# Editing a minibinder against a maleylpyruvate isomerase N-terminal domain-containing protein

The target is a maleylpyruvate isomerase N-terminal domain-containing protein from a Chloroflexota bacterium.

Target sequence: MKLKVTLVERFEQSWREWNDALAGPDDADYELPVYRQWRLKDIVGHVFSYVHLDVRHVESYKKRRRLASPRSPSYSYFNRREAARLRDVPREQLCSDLEADYRKLMELLPTLTDDDLKRVFPSQWSNSQYRSTLRGLLREEASHIAIHAGDIRKWREQRKGEHVS

Starting binder sequence: MDETDLEEFAEVENDDNDELLDELIKARQRIKFHLSINKPPSKEEIEELKKLSQEVKPSKPFRGKVQELLKKVEKAQ

Modelled complex:
């Protein structure tokens, strides 16, 4: 049987994986590094910054038929700027803000038609020469949540192995 | 960049292609993110990205994005 997976279903699956990954860590764990110098809470802030950007893109598109502006130069610049901006935001606030924007995105996505999703835009990054559809941009973002959820799960399992021994 | 570069992801009626496309997207994004925080990708991650790109045969624009990332990996070494 052939199955067509919608954007809403992709985000719902990624969100389940995210929640499962974050079900185990306690408050103290959020100050621990997961990637080099990135704490678990920094990953939460990073995912939040992208979900928030998704909401801004869809809202801007619905209002003006353009993605959110102005554009950051690159994903690297955006990642660094947002990490610095969110560094000292309490973890509970980051989690709450992420959930609020996720729920808002889930309200917005069903309102997009196939024609909306097929529309082509300049990259969300001003230094990129590649264009994308709204569908492509959003599908990549659902996968982005899943990637970090997976890395957190791997990090958790590694820590469990160390404690059990 | 021409009109064919504009379609990154076609809707997929075949579950096998859809799942492999997701794996390709994730493989690229993992390397892209780790590079942005100065974590070099492993040899295995690079080879997996190449293998998935060949296996999935994504649109021309997405293949270009994969090649752009691979060039960045080489320069970061």
């Amino acid at each position: 049987m052939k199955l067509k997976v919608t954007l809403v279903e992709r985000f719902e699956q990624s969100w389940r994986e995210w929640n499962d990954a974050l079900a185990g860590p306690d408050d103290a764990d959020y100050e621990l590094p997961v990637y080099r110098q990135w704490r678990l809470k920094d990953i939460v802030g990073h995912v939040f910054s992208y979900v928030h950007l998704d909401v801004r893109h869809v809202e801007s598109y619905k209002k003006r038929r353009r993605l959110a502006s102005p554009r950051s130069p690159s994903y690297s610049y955006f990642n660094r700027r947002e990490a610095a901006r969110l560094r000292d935001v309490p973890r509970e606030q980051l989690c709450s803000d992420l959930e609020a924007d996720y729920r808002k995105l889930m309200e917005l996505l069903p309102t997009l038609t196939d024609d909306d999703l097929k529309r082509v835009f300049p990259s969300q990054w001003s230094n990129s020469q590649y264009r994308s559809t709204l569908r492509g941009l959003l599908r990549e973002e659902a996968s982005h949540i899943a990637i970090h959820a997976g890395d957190i799960r791997k990090w958790r399992e590694q820590r469990k192995g160390e404690h059990v021994s | 960049m021409d009109e064919t570069d504009l379609e990154e992801f076609a809707e997929v009626e075949n579950d096998d292609n859809d799942e492999l496309l997701d794996e390709l997207i994730k493989a690229r994004q993992r390397i892209k993110f780790h590079l942005s925080i100065n974590k070099p990708p492993s040899k295995e991650e690079i080879e997996e990205l190449k293998k998935l790109s060949q296996e999935v045969k994504p649109s021309k624009p997405f293949r270009g994005k994969v090649q752009e990332l691979l060039k960045k990996v080489e320069k970061a070494q």

Every structure and outcome here is a computational prediction, and no binding has been measured.

## Round 1: E13I, L21Y, K32R, P61K

The variant with E13I, L21Y, K32R and P61K, set against the starting sequence, is predicted to be an equivalent binder. In the binder's second helix, Y21 rests on target R139 and R32 on target Y75, just as the old side chains do. In its fourth helix, K61 lies against target Y130, which proline only grazes, and hydrogen bonds to the backbone of target R131. Loop residue I13 brushes target L3. These additions bring no net gain, and the starting design remains the parent sequence.

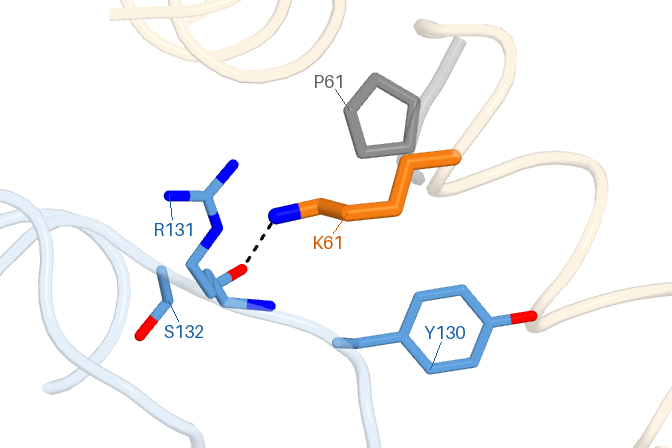
P61K near Y130, R131 and S132, with the old side chain in gray, the new one in orange and target residues in blue. Here and below, any dashes link polar atoms that lie close in one sampled model; the text counts only contacts that most of the models share.

## Round 2: D18E, D22A, I37M, P40Y

With D18E, D22A, I37M and P40Y in place, the target is predicted to be engaged about as well as by the parent sequence. In the binder's second helix, A22 gives up a salt bridge to target R10. The longer E18 keeps its bridges to target R10 and R139 and reaches R135 too, which may compensate. Binder M37 still covers target Y35 and W38, while Y40 finds no lasting partner. The edits are dropped.

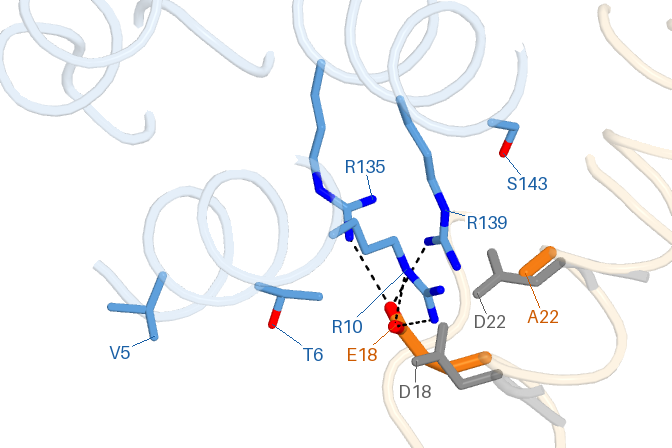
D18E and D22A beside target R10, R135, R139 and S143.

## Round 3: F33A

On the matter of F33A, predicted binding suffers badly. Binder F33, late in the second helix, sits among the rings of target Y35, W38, H46 and H148. Alanine loses all of them, touching only target I147, and the binder shifts position. Because this edit comes alone, it is good evidence that filling this aromatic pocket anchors the complex. F33 stays.

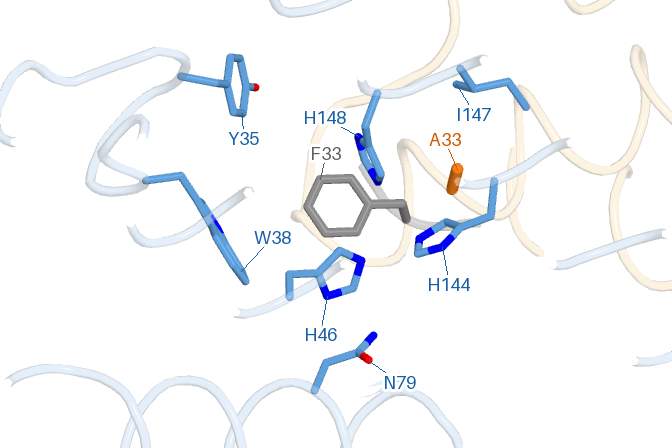
F33A with target Y35, W38, H46, I147 and H148.

## Round 4: K26D, Q29D, P40E, K65L

Here's the takeaway for K26D, Q29D, P40E and K65L: predicted binding deteriorates sharply. The variant cannot be placed reliably, so only the old contacts can guide us. In the parent sequence, binder K26 lies on target S143 and I147, Q29 hydrogen bonds to the backbone of target E140 and H144, and K65 pairs with target E140. Adding acid near that glutamate while removing a positive partner is plausibly costly, though no single edit can be blamed. None is kept.

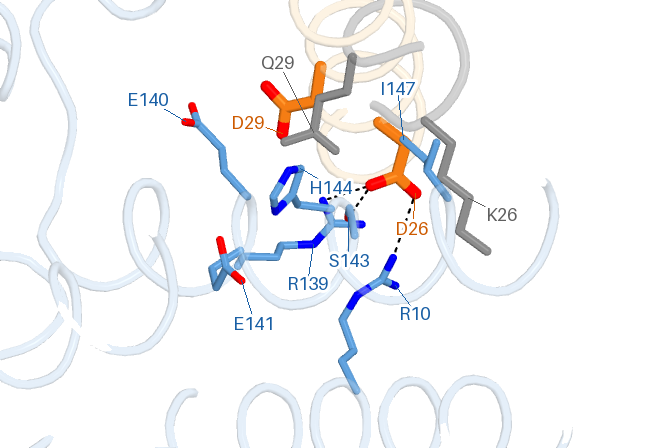
Q29D and K26D near target E140, S143, H144 and I147.

## Round 5: E13R

The predicted effect of E13R on binding is neutral. Neither glutamate nor arginine at this binder loop position holds a steady contact with the target, which probably explains why reversing the charge matters so little. The parent sequence is unchanged.

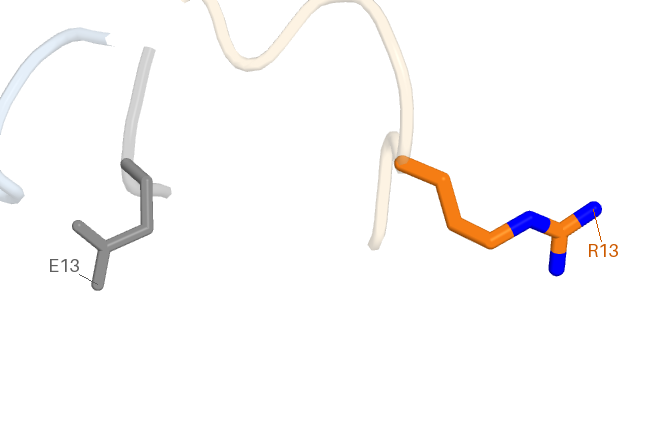
E13R, with the old binder laid onto the new pose and no target residue close enough to draw.

## Round 6: Q29F

For Q29F, the predicted effect on binding is unfavorable. In the middle of the binder's second helix, phenylalanine still lies against target E140 and H144, but it loses glutamine's hydrogen bonds to their backbone and its contact with target I147. A broad, rigid ring may fit poorly this close to the target's helix. Q29 stays.

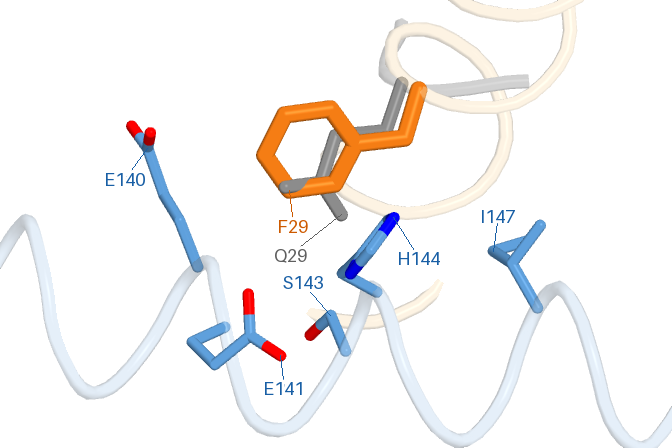
Q29F against target E140, H144 and I147.

## Round 7: E8Q, D22T, F62W, E68K

The variant with E8Q, D22T, F62W and E68K is predicted to bind about as strongly as the parent sequence. E8Q, in the binder's first helix, removes a negative charge near target E140 but also a contact with target S132. Binder T22 trades the salt bridge to target R10 for hydrogen bonds to R10 and R139. Binder W62 and K68 remain at the fringe of the interface. The changes are small or may offset one another, and they are set aside.

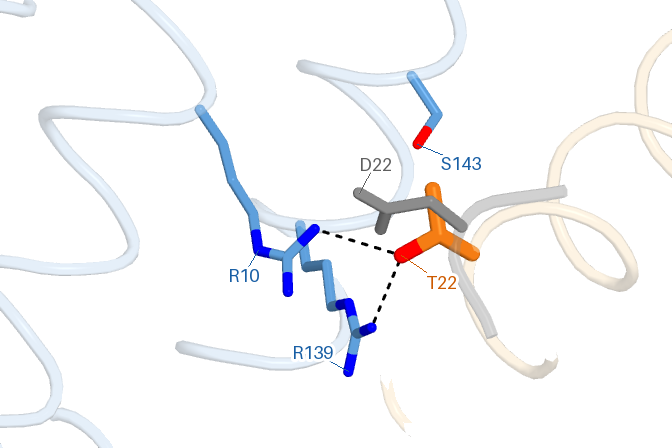
D22T with target R10, R139 and S143.

## Round 8: D22E

With D22E in place, the target is predicted to be engaged better than by the parent sequence. Aspartate at binder position 22 pairs only with target R10. Glutamate, longer by one methylene, bridges to both R10 and R139 and hydrogen bonds to target S143. The same charge with more reach appears to suit this basic patch, even though binder Q29 loses some of its hold on target E140 and H144. D22E joins the parent sequence.

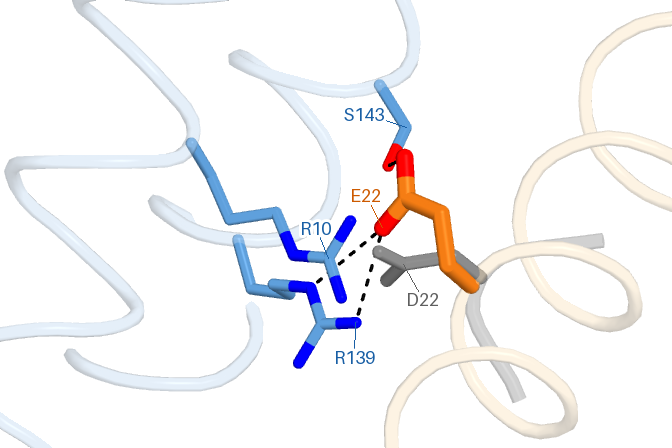
D22E with target R10, R139 and S143.

## Round 9: D15M, D18S, E19R, F33Y

With D15M, D18S, E19R and F33Y, predicted binding suffers greatly, and no trustworthy arrangement of the complex emerges. In the parent sequence, binder D18 pairs with target R10 and R139, and binder E19 with R10. The edits strip acid from the start of the second helix and put a positive charge near those arginines. Binder Y33 also brings a hydroxyl to the aromatic pocket. Either change could be responsible, and all the edits are discarded.

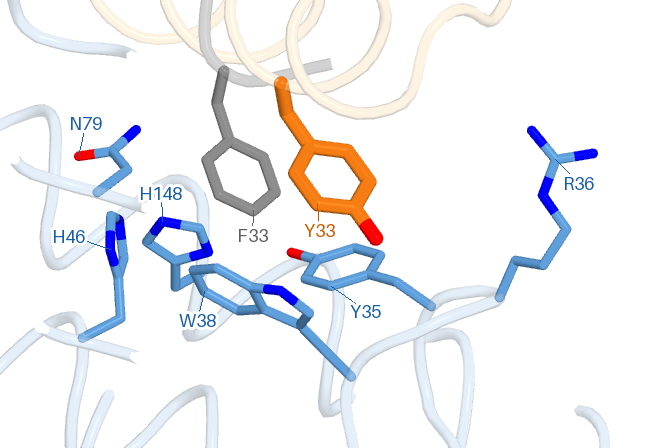
F33Y near target Y35, W38, H46 and H148, with the variant laid onto the earlier design's pose.

## Round 10: E8Q, Q29G, R30Y, K32P

The takeaway for E8Q, Q29G, R30Y and K32P is that predicted binding deteriorates severely, leaving no dependable pose. The edits remove the side chains by which binder Q29 hydrogen bonds to the backbone of target E140, R30 pairs with target D151, and K32 leans on target Y75. Glycine and proline also tend to destabilize helices, so the binder's main contact helix may itself be compromised. The parent sequence stands.

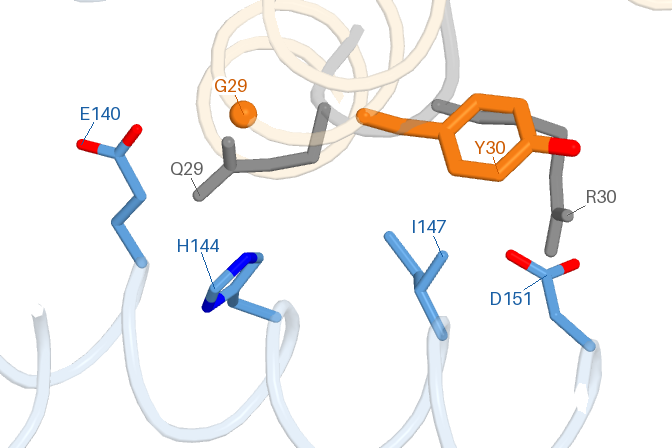
R30Y and Q29G near target E140, H144, I147 and D151.

## Round 11: D5T, K26R, N38H, K72E

The predicted effect of D5T, K26R, N38H and K72E on binding is positive. In the binder's first helix, T5 hydrogen bonds to target R131, where aspartate has no steady partner. In the fourth helix, E72 rests on target Y75 and hydrogen bonds to it, whereas lysine only skims it. Binder R26 keeps the contact with target I147, and loop residue H38 makes none that lasts. The new hydrogen bonds are a plausible source of the gain, but no edit is tested alone. All four enter the parent sequence.

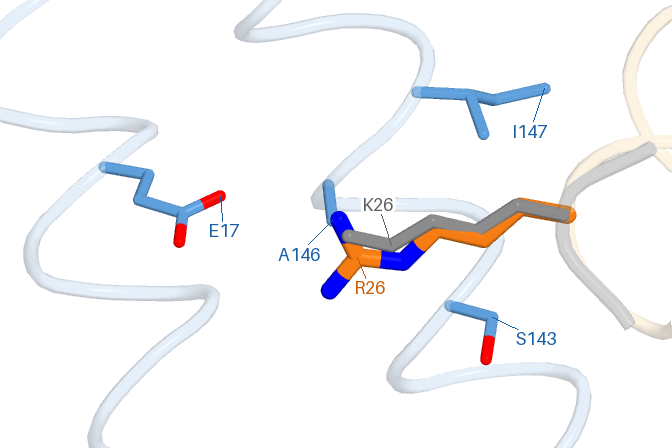
K26R beside target E17, S143, A146 and I147.

## Round 12: D15S, D18A, I25M, R26Y

For D15S, D18A, I25M and R26Y, the predicted effect is strongly unfavorable. Binder S15 loses the salt bridge to target K2, A18 loses those to target R10 and R139, and the binder moves. Binder M25 still lies on target R139 and E140, and Y26 on target I147. Since those surfaces stay covered, the missing acids are the likelier cause, though this is an inference. The edits are not kept.

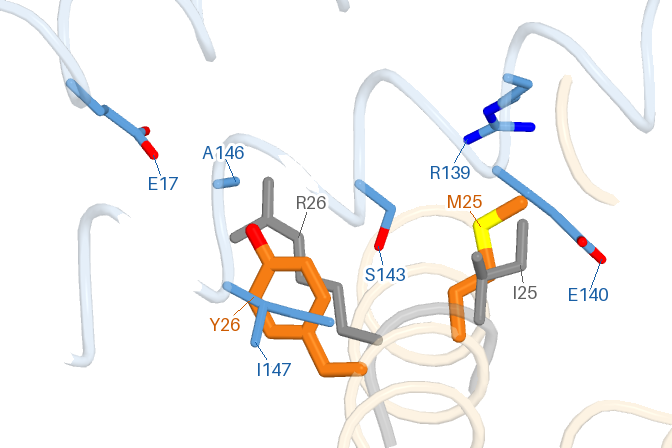
I25M and R26Y with target R139, E140, S143 and I147.

## Round 13: E11D, F33L, F62Y, E68D

Set against the parent sequence, the variant with E11D, F33L, F62Y and E68D is predicted to be an equivalent binder. Binder L33 loses target H46 but still reaches Y35, W38 and H148, suggesting that a sizable aliphatic side chain can fill enough of the pocket. The shorter binder D11 drops its salt bridge to target K4. Binder D68 hydrogen bonds to target Y130 instead of S128, and Y62 stays peripheral. The parent sequence is retained.

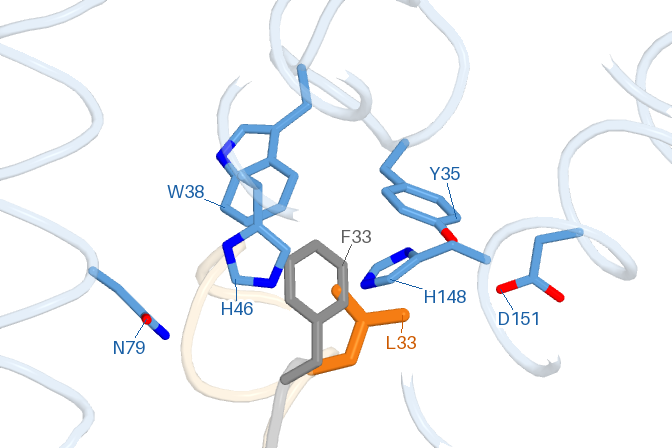
F33L among target Y35, W38, H46 and H148.

## Round 14: Q29L

With Q29L in place, the target is predicted to be held about as well as before. Leucine cannot hydrogen bond to the backbone of target E140, but it nestles against target E140, S143, H144 and I147. Compare round 6, with an earlier parent sequence: phenylalanine also lacks the hydrogen bond, yet misses I147 and fares worse. Shape may therefore matter more than polarity here. With no gain, binder Q29 stays.

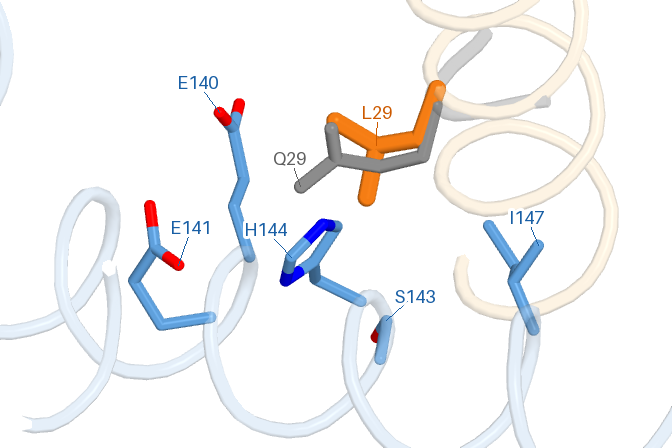
Q29L against target E140, S143, H144 and I147.

## Round 15: L6D

On the matter of L6D, predicted binding is essentially unaffected. Binder L6, in the first helix, touches target V120 in the starting design but has no steady contact in the current parent sequence. Aspartate has none either, so there is apparently little to lose or gain. The edit is dropped.

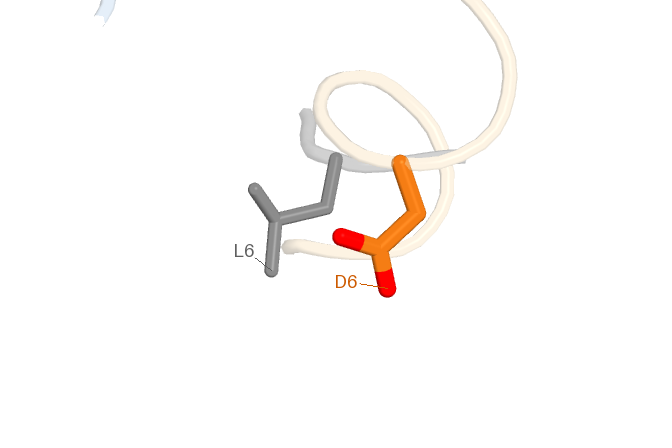
L6D, with no target residue near enough to be drawn.

## Round 16: F9Y, E22N, R26H, F33Y

Here's the takeaway for F9Y, E22N, R26H and F33Y: predicted binding falls steeply. Neutral binder N22 loses the salt bridges to target R10 and R139 and the hydrogen bond to S143, although binder H26 now bonds to that serine. Binder Y33 loses target W38, Y9 loses target S132 and T133, and the pose changes. The basic patch and the aromatic pocket are disturbed together, so their shares cannot be separated. The parent sequence stands.

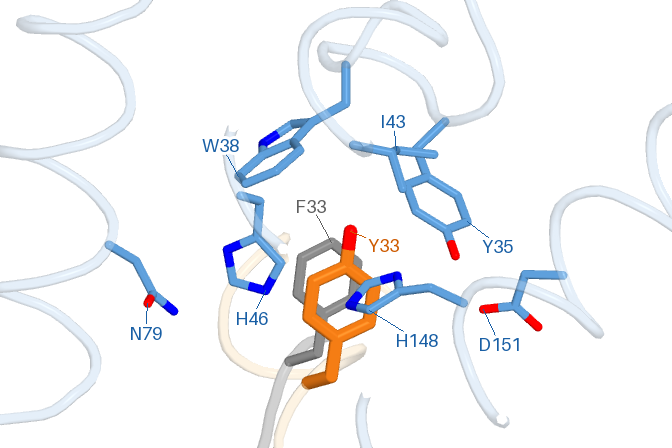
F33Y with target Y35, W38, H46 and H148.

## Round 17: E11L, E22Q, Q29N, E72M

The predicted effect of E11L, E22Q, Q29N and E72M on binding is strongly negative, and the binder's position becomes uncertain. The edits remove the charges that pair binder E11 with target K4 and binder E22 with target R10 and R139. Methionine is a poor substitute in binder E72's hydrogen bond to target Y75, and binder N29 may be too short to reach the backbone of target E140. The losses may add up, and none of the edits is kept.

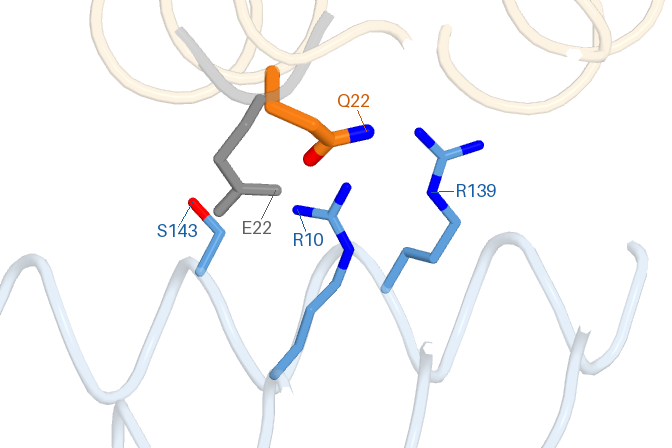
E22Q near target R10, R139 and S143.

## Round 18: I25R, F33H, H38I, K65L

For I25R, F33H, H38I and K65L, the predicted effect is highly unfavorable, with no credible placement on the target. Binder I25 lies against target R139 and E140, so arginine there would put like charges close together. Binder H33 offers the pocket a smaller, more polar ring. K65L removes the binder's salt bridge from that position to target E140 and its hydrogen bond to target S132. Any of these could contribute, and the variant is discarded.

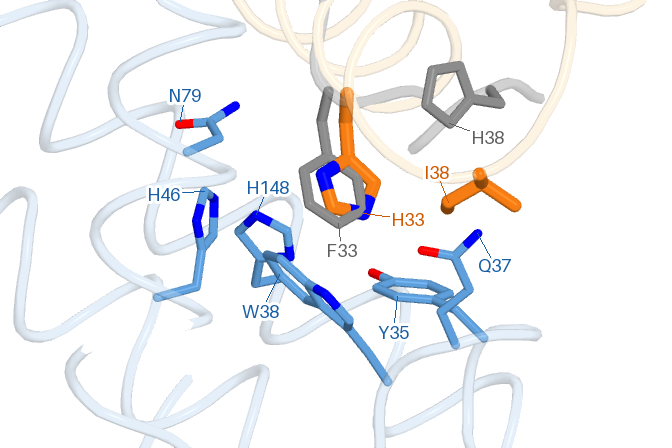
F33H and H38I near target Y35, W38, H46 and H148.

## The best design

The best design comes from round 11 and carries D5T, D22E, K26R, N38H and K72E. It is predicted to bind far better than the starting design, with a confidently modelled interface.

Final sequence: MDETTLEEFAEVENDDNDELLEELIRARQRIKFHLSIHKPPSKEEIEELKKLSQEVKPSKPFRGKVQELLKEVEKAQ

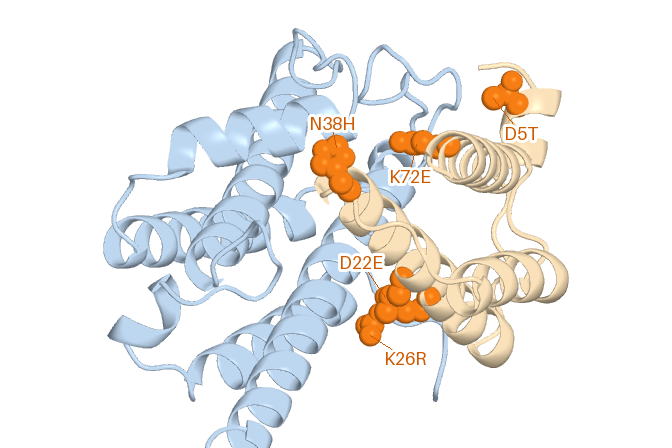
The whole final complex, with the target in pale blue, the binder in pale orange and the side chains that differ from the start as orange spheres.

## What this target wants from a binder

The predictions favor a binder whose second helix spans an aromatic pocket and a basic patch. For the pocket, formed by target Y35, W38, H46 and H148, they favor a large hydrophobic side chain at binder position 33, with I37 alongside. Phenylalanine fits, leucine appears tolerated, and alanine is very costly. Tyrosine and histidine occur only in much poorer variants carrying other edits.

For the patch around target R10 and R139, they favor acids at binder positions 18 and 22. Glutamate at 22 is the only edit predicted to help on its own, and every variant lacking an acid at 18 fares badly, though always with other changes present.

Between these sites, binder I25 covers target R139 and E140, and position 29 suits glutamine or leucine better than phenylalanine. Binder R28 and K65 supply positive charge for target E140. At the edges, T5 and E72 add hydrogen bonds to target R131 and Y75 and may help, while positions 6 and 13 tolerate the changes in charge tried there.

The predictions argue against emptying the pocket and, less directly, against stripping acids from the basic patch, adding acid near target E140, or placing glycine and proline in the main contact helix.